Biochemist: This site on a J domain-containing protein from Emiliania huxleyi is mostly helical and rich in lysine, with acidic and greasy side chains mixed in. How does an antibody Fv satisfy those charges while covering the nonpolar surface?

The target sequence is: YYDMMEVAPTAPYAEIKKGYKRMSLKVHPDKVMERADVDEDEASEAFRALKAAYDVLNDSQLRDVYDKFG

The starting Fv is: VH: EVQLQQSGAELVKPGASVKLSCTASGFTLSDGFVHWVKQRPEQGLEWIGRIVPRKGKTRYDPKFQGKATITADTSSNSAYLQVSSLTSEDTAVYYCARENPLSPDENYWGQGTSVTVSS VL: DIQMTQTTSSLSASLGDRVTISCRASQDIQIFLNWYQQKPDGTVKLLIYYTDDLKSGVPSRFSGSGSGTDYSLTISNLEQEDVATYFCQQSLSPPYTFGGGTKLEIK

Predicted structure:
């Protein structure tokens, strides 16, 4: 999950949020100009995966569980 | 100086069409998106659609599909909104707005164009 | 379509006050929320993008917050120039819908 946002595993929540915003721009199916020929299902899948990772890392309880068990 | 300059006010008859323009200066329109937004008198803002000027690719709110047509001409650094089959419901101020998804701080709105549909 | 609701259509406050304008989405918009200011002359400007990122040139007395479905704009130390209507807009998925607006007046 940390790799998906290009942040350190020790990153504070503010850096995780910035990483999420930055990476969302790269995979958002409607906002990426360079990806005009992108498979919409692949882009949507990547975007959903990024959101799922953010939901875990932005929640202190879910993040602690993730750090212990993967 | 960076701006979006919109065409002048329009007084048009029901059943006609109107084509509004939005011209960028101080930046290249093809480096982003152009959105069109409708505001009826004393009402809120309504997203019509957007174009990617570099690719000519559009997306519309379904409510405006077939009513509105968005085009761009990168050689004139301009985008256009055509509204067809005009009715009193189309009387509004129409705004264009630039978005750059890679640099969200680069957001600019035109001054708006008033369209009045009267018989 | 994602519906955006601003339940307060107008509010009145004094110079120097702190006000908060609320915006609610009908579904999770994942922090993809913009705030706009429309001056009485019709001029529209972006204030805040992605919930809490301040557009350059916007005074630091403006701030945004929220997540999921609930978002807010806070204006500290109100000035006369803040007389405007404030709109939220979700930027997650088209159609990129706006809230109904909140008109701010200085009494």
């Amino acid at each position: 999950y940390y790799d998906m946002m290009e942040v350190a595993p020790t990153a504070p929540y503010a850096e995780i949020k910035k990483g999420y915003k930055r990476m969302s721009l790269k995979v958002h199916p409607d906002k990426v100009m360079e990806r005009a020929d992108v498979d919409e299902d692949e882009a949507s899948e990547a975007f959903r995966a990024l959101k799922a990772a953010y939901d875990v890392l932005n929640d202190s309880q879910l993040r602690d569980v993730y750090d212990k068990f993967g | 100086e960076v701006q979006l300059q919109q065409s002048g006010a329009e007084l048009v008859k029901p059943g006609a069409s109107v084509k509004l323009s939005c011209t960028a200066s101080g930046f290249t329109l093809s480096d982003g998106f152009v959105h069109w937004v409708k505001q009826r008198p004393e009402q809120g803002l309504e997203w019509i659609g957007r174009i990617v000027p570099r690719k000519g690719k559009t997306r519309y709110d379904p409510k405006f599909q077939g009513k509105a047509t968005i085009t761009a001409d990168t050689s004139s650094n301009s985008a256009y909104l055509q509204v067809s089959s005009l009715t009193s419901e189309d009387t509004a101020v129409y705004y264009c707005a630039r978005e750059n998804p890679l640099s969200p701080d680069e957001n600019y709105w035109g001054q708006g164009t008033s369209v009045t549909v009267s018989s | 379509d994602i519906q955006m609701t601003q339940t307060t259509s107008s509010l009145s406050a004094s110079l120097g006050d702190r006000v908060t304008i609320s915006c609610r989405a009908s579904q999770d918009i994942q922090i993809f929320l913009n705030w706009y200011q429309q001056k009485p002359d019709g001029t529209v400007k972006l204030l805040i993008y992605y919930t809490d990122d301040l557009k350059s040139g916007v005074p630091s007395r403006f701030s945004g917050s929220g997540s999921g479905t609930d978002y807010s704009l806070t204006i500290s130390n109100l000035e006369q120039e803040d007389v405007a209507t404030y709109f939220c807009q979700q930027s997650l998925s088209p159609p990129y819908t706006f809230g109904g607006g909140t008109k701010l007046e200085i009494k």

Structural biologist: Every structure and outcome here is computed, with no experimental backing. Numbering is sequential along each chain, rather than by an antibody scheme. Binder residues carry VH or VL, and the rest belong to the target. Each mutant is built on, and compared with, the best design so far, called the reference.

Biochemist: True or false: relative to the starting design, VL I31→Y in CDR-L1 would favor binding.

Structural biologist: True, as predicted, and it becomes the reference. Isoleucine lies against K17, Y20 and K21. Tyrosine keeps those neighbors and extends to Y54, touching it and forming a hydrogen bond. The longer aromatic side chain probably covers this patch more fully.

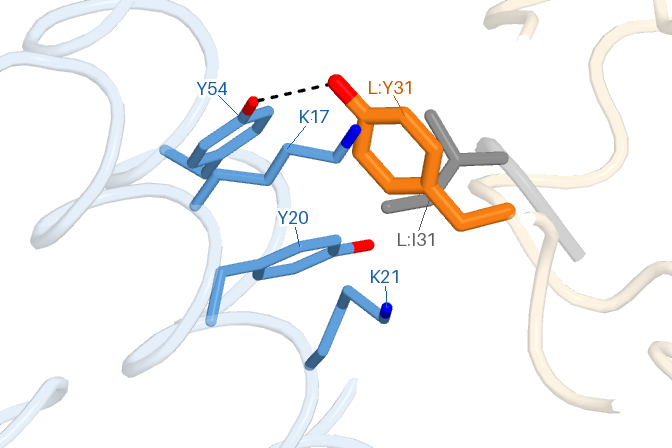
VL I31→Y beside K17, Y20, K21 and Y54, with the old side chain gray, the new one orange and target residues blue. The close-ups each come from a single predicted structure, whose polar contacts are dashed; the text counts only contacts that most of the models share.

Biochemist: Is weaker binding predicted with VL F32→Y, next door?

Structural biologist: No, better binding is predicted, so this change is also kept. Phenylalanine sits among S24, H28, K31 and F47. Tyrosine adds hydrogen bonds to the S24 side chain and the backbone of S24 and L25. VL Y50 loses its bond to S24, but the new hydroxyl apparently more than compensates.

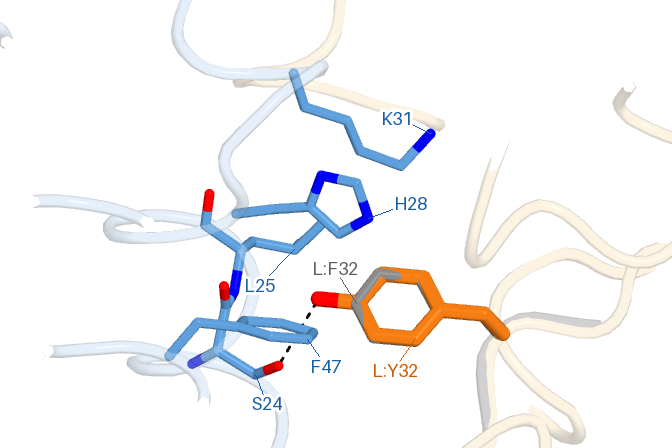
VL F32→Y with S24, L25, H28, K31 and F47.

Biochemist: How do VH K55→I in CDR-H2 and VL D52→W in CDR-L2 together alter binding?

Structural biologist: They sharply erode predicted binding. VH K55 hydrogen-bonds to the backbone of M33 and R35, whereas isoleucine only grazes M33. VL D52 forms salt bridges with K17 and K21, whereas tryptophan merely rests against K17. Both changes remove polar contacts, so this mutant can't apportion the blame.

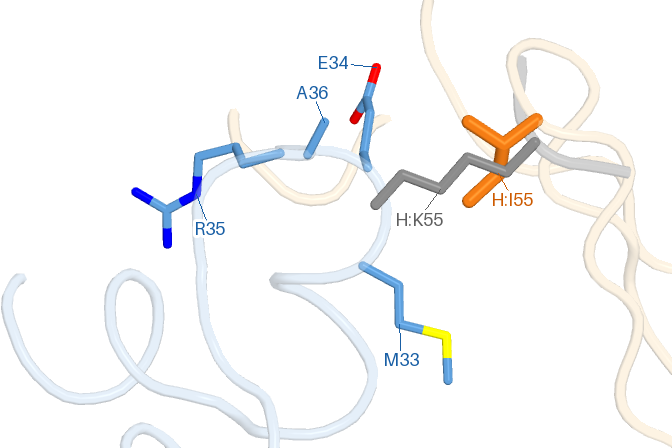
VH K55→I with M33, E34, R35 and A36.

Biochemist: Tell me whether VL Y32→L affects binding.

Structural biologist: It seems to: predicted binding weakens. Leucine has no hydroxyl for S24 or the nearby backbone, and only brushes L25, H28 and F47. Being hydrophobic is apparently not enough here.

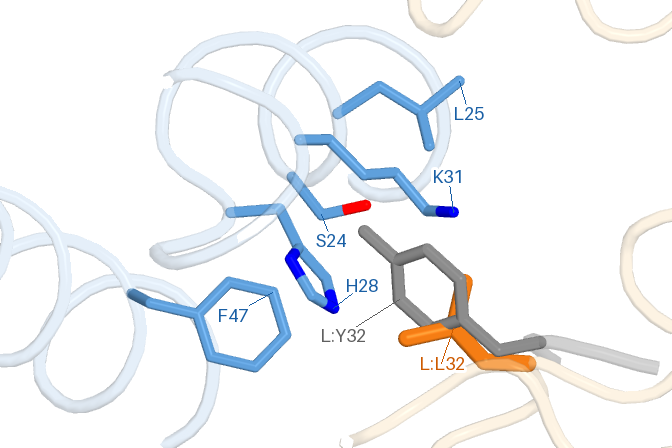
VL Y32→L with S24, L25, H28, K31 and F47.

Biochemist: True or false: VL D53→S in CDR-L2 would favor binding.

Structural biologist: False; it is predicted to disfavor binding. Aspartate forms a salt bridge with K21, which the short, neutral serine scarcely reaches. That suggests K21 benefits from this acid even with VL D52 nearby.

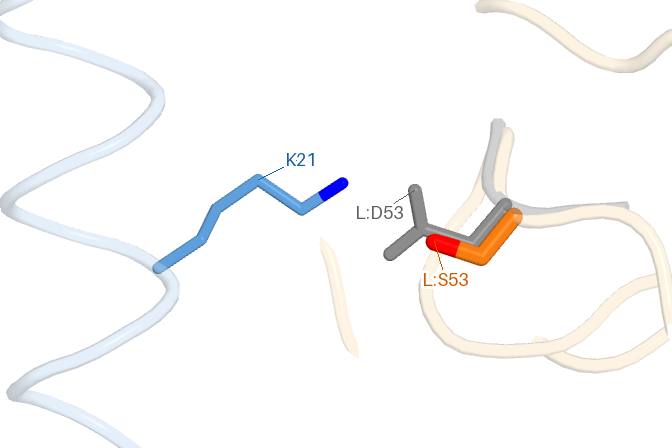
VL D53→S beside K21.

Biochemist: Would you expect VL D52→N to bind less well than the reference?

Structural biologist: Yes, far weaker binding is expected. Asparagine is nearly the same shape as aspartate, but the salt bridges to K17 and K21 give way to a hydrogen bond with K21. That points to the negative charge as the essential feature.

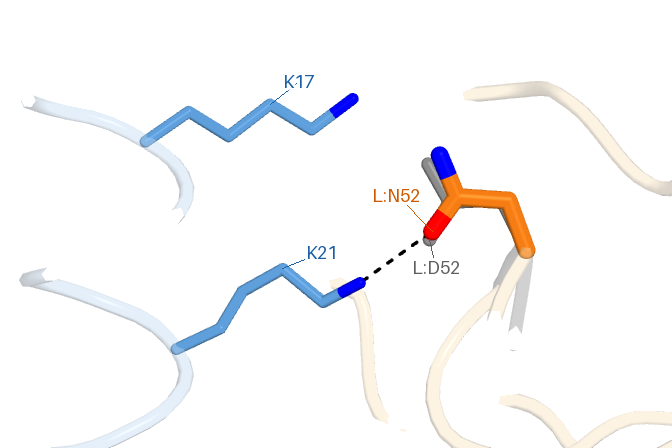
VL D52→N beside K17 and K21.

Biochemist: What does combining VH E99→R in CDR-H3 with VL D52→N do?

Structural biologist: It greatly reduces predicted binding. In the reference, VH E99 pairs with K31, and VL D52 with K17 and K21. The mutant has no reliable modelled pose, so its contacts are unknown. Arginine might repel K31, but VL D52→N is damaging enough alone that I can't judge arginine's share.

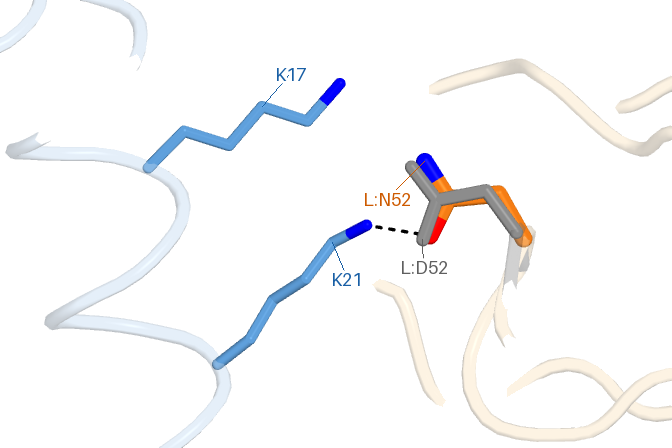
VL D52→N, from the double mutant, with K17 and K21.

Biochemist: Does VH P101→A in CDR-H3 affect binding?

Structural biologist: It doesn't appear to in the predictions, so the reference stands. Alanine touches K31 as proline does, and VH L102 gains contact with K26. The proline ring seems dispensable.

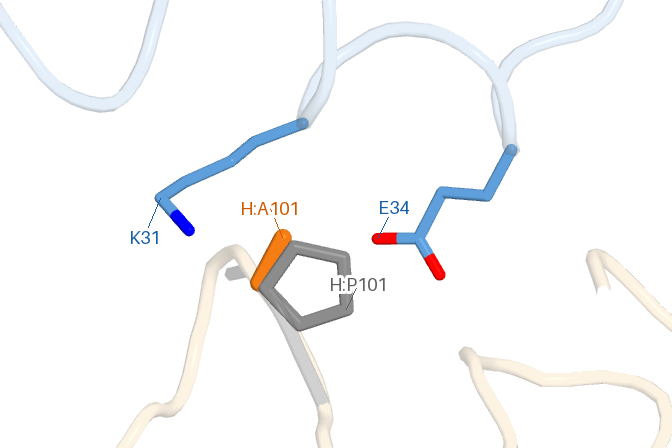
VH P101→A with K31 and E34.

Biochemist: True or false: VH K57→I in CDR-H2 would favor binding.

Structural biologist: False; predicted binding is about the same, and lysine stays. Either side chain leans against M33, so this contact probably relies on hydrocarbon rather than charge.

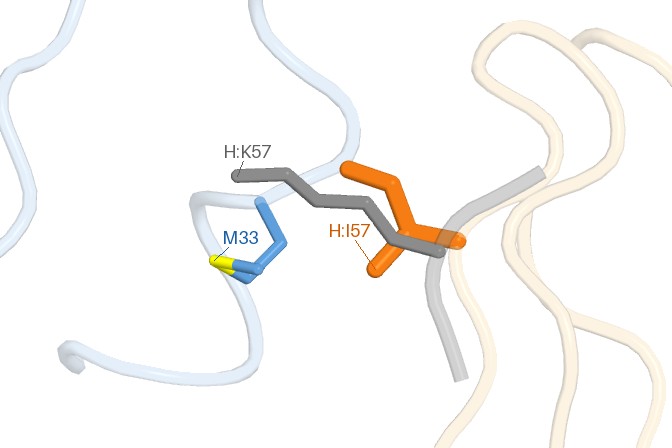
VH K57→I beside M33.

Biochemist: Is weaker binding predicted for VL Y32→I together with VL Y50→R in CDR-L2?

Structural biologist: Yes, much weaker binding is predicted. Isoleucine keeps contact with L25 and F47 but loses H28, K31 and the tyrosine's hydrogen bonds. Arginine still lies along K21 and L25, but gives up a bond to the K21 backbone and brings positive charge near that lysine. Either change could be responsible.

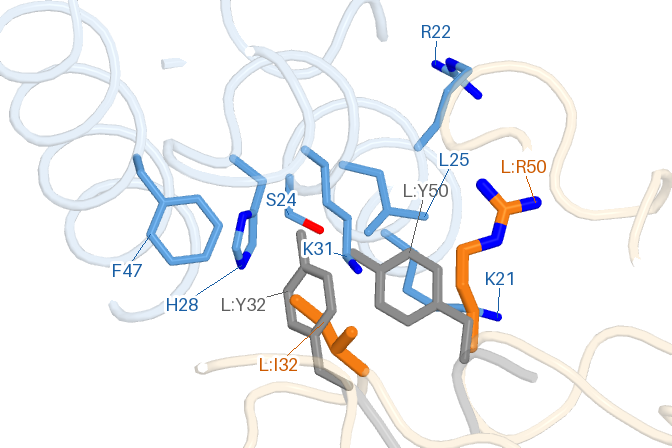
VL Y32→I and VL Y50→R with K21, R22, S24, L25, H28, K31 and F47.

Biochemist: Briefly, how does VL D52→W alone alter binding?

Structural biologist: It severely erodes predicted binding, leaving no trustworthy pose. Tryptophan cannot replace the salt bridges to K17 and K21, which fits the asparagine result. This change could by itself explain the earlier outcome with VH K55→I, so the cost of that one remains unknown.

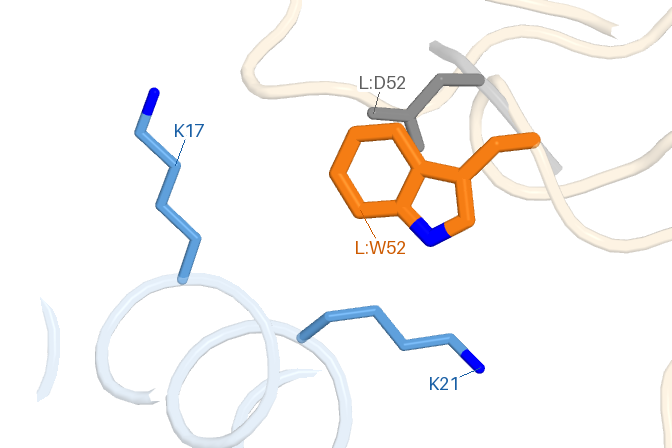
VL D52→W with K17 and K21.

Biochemist: Tell me whether VL Y31→F affects binding.

Structural biologist: Apparently not: predicted binding is comparable, and tyrosine stays. Phenylalanine loses the hydrogen bond to Y54 but contacts K17, Y20, K21 and Y54. So the gain over isoleucine likely comes from the ring rather than the hydroxyl.

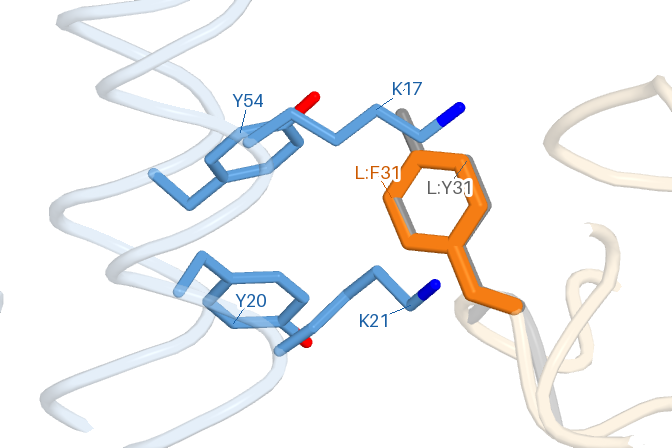
VL Y31→F with K17, Y20, K21 and Y54.

Biochemist: True or false: VH N100→R with VH P101→A, both in CDR-H3, would favor binding.

Structural biologist: True, in the predictions, and this becomes the reference. Asparagine has no persistent target contact, whereas arginine forms a salt bridge with E34. Alanine retains the K31 contact, and its backbone hydrogen-bonds to E34. The loop's contacts also shift, with VH L102 meeting L25 and K26 while VH P104 leaves L25. Since alanine alone makes little difference, arginine is the likelier cause, though it may need alanine beside it.

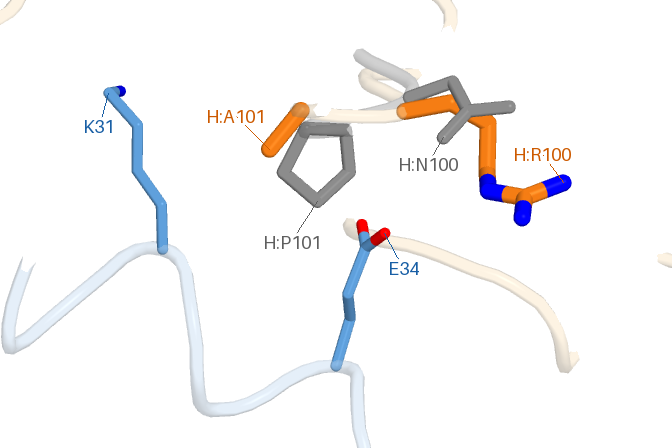
VH N100→R and VH P101→A with K31 and E34.

Biochemist: Would you expect VL Y31→G to bind less well?

Structural biologist: Yes, far weaker binding is expected. Glycine holds none of the ring's contacts with K17, Y20, K21 and Y54. VL Q30 also loses F47, and VL Y50 its hydrogen bonds with K21, so the ring may help seat its neighbors.

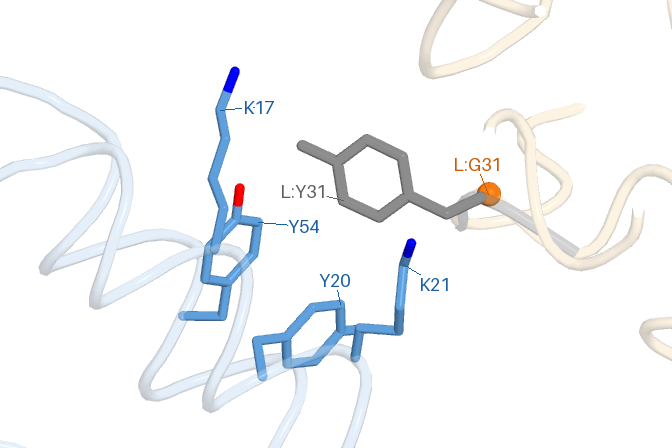
VL Y31→G with K17, Y20, K21 and Y54.

Biochemist: What does VL Y50→W do to binding?

Structural biologist: It lowers predicted binding. Tryptophan keeps K21 and L25 and reaches K17 and Y20, but the hydrogen bonds with K21 and S24 disappear, as does the salt bridge from VL D52 to K21. The extra bulk seems to disturb the polar network.

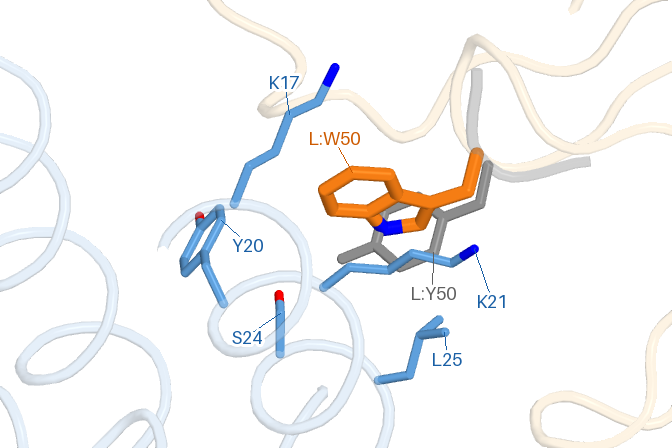
VL Y50→W with K17, Y20, K21, S24 and L25.

Biochemist: Does VL Y32→P affect binding?

Structural biologist: It seems to: predicted binding weakens. Tyrosine's hydrogen bonds and ring contacts vanish, and proline makes no lasting contact of its own. VL Q30 also lets go of Y20, F47 and K51, perhaps because proline reshapes the loop.

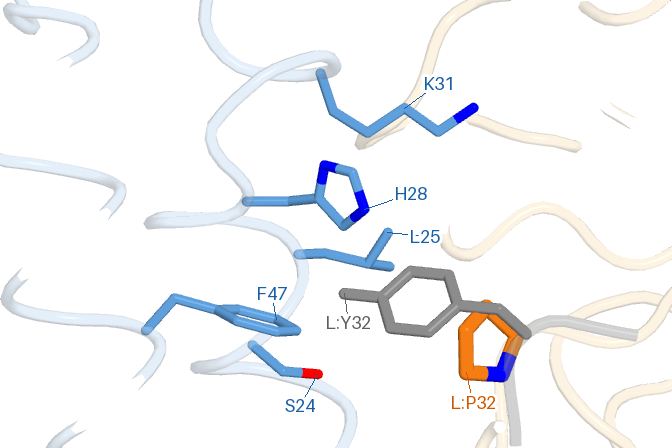
VL Y32→P with S24, L25, H28, K31 and F47.

Biochemist: Which design is best overall?

Structural biologist: The one carrying VL I31→Y, VL F32→Y, VH N100→R and VH P101→A. It is predicted to bind far better than the starting design, and its interface is modelled with confidence.

Its sequence is: VH: EVQLQQSGAELVKPGASVKLSCTASGFTLSDGFVHWVKQRPEQGLEWIGRIVPRKGKTRYDPKFQGKATITADTSSNSAYLQVSSLTSEDTAVYYCARERALSPDENYWGQGTSVTVSS VL: DIQMTQTTSSLSASLGDRVTISCRASQDIQYYLNWYQQKPDGTVKLLIYYTDDLKSGVPSRFSGSGSGTDYSLTISNLEQEDVATYFCQQSLSPPYTFGGGTKLEIK

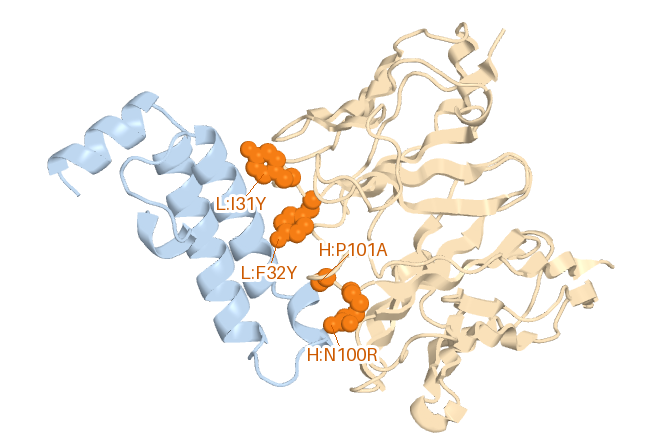
The whole final complex, with the target pale blue, the binder pale orange and side chains that differ from the start as orange spheres.

Biochemist: So what does this target want from a binder?

Structural biologist: The predictions favor acids facing its lysines, especially VL D52 at K17 and K21, supported by VL D53. They favor an aromatic ring at VL 31 reaching Y54, and tyrosines at VL 32 and VL 50, where ring contacts combine with hydrogen bonds. Near E34, they favor VH R100 alongside VH A101.

The modelled interface also pairs VH E99 with K31, VL D28 with K51, and VH R50 and VH R59 with D30, although no mutant isolates their value. VH 57 tolerates lysine or isoleucine, and VH 101 proline or alanine. The changes to avoid, by these predictions, are neutralizing the CDR-L2 aspartates, stripping the rings from VL 31 or VL 32, and enlarging VL Y50 to tryptophan.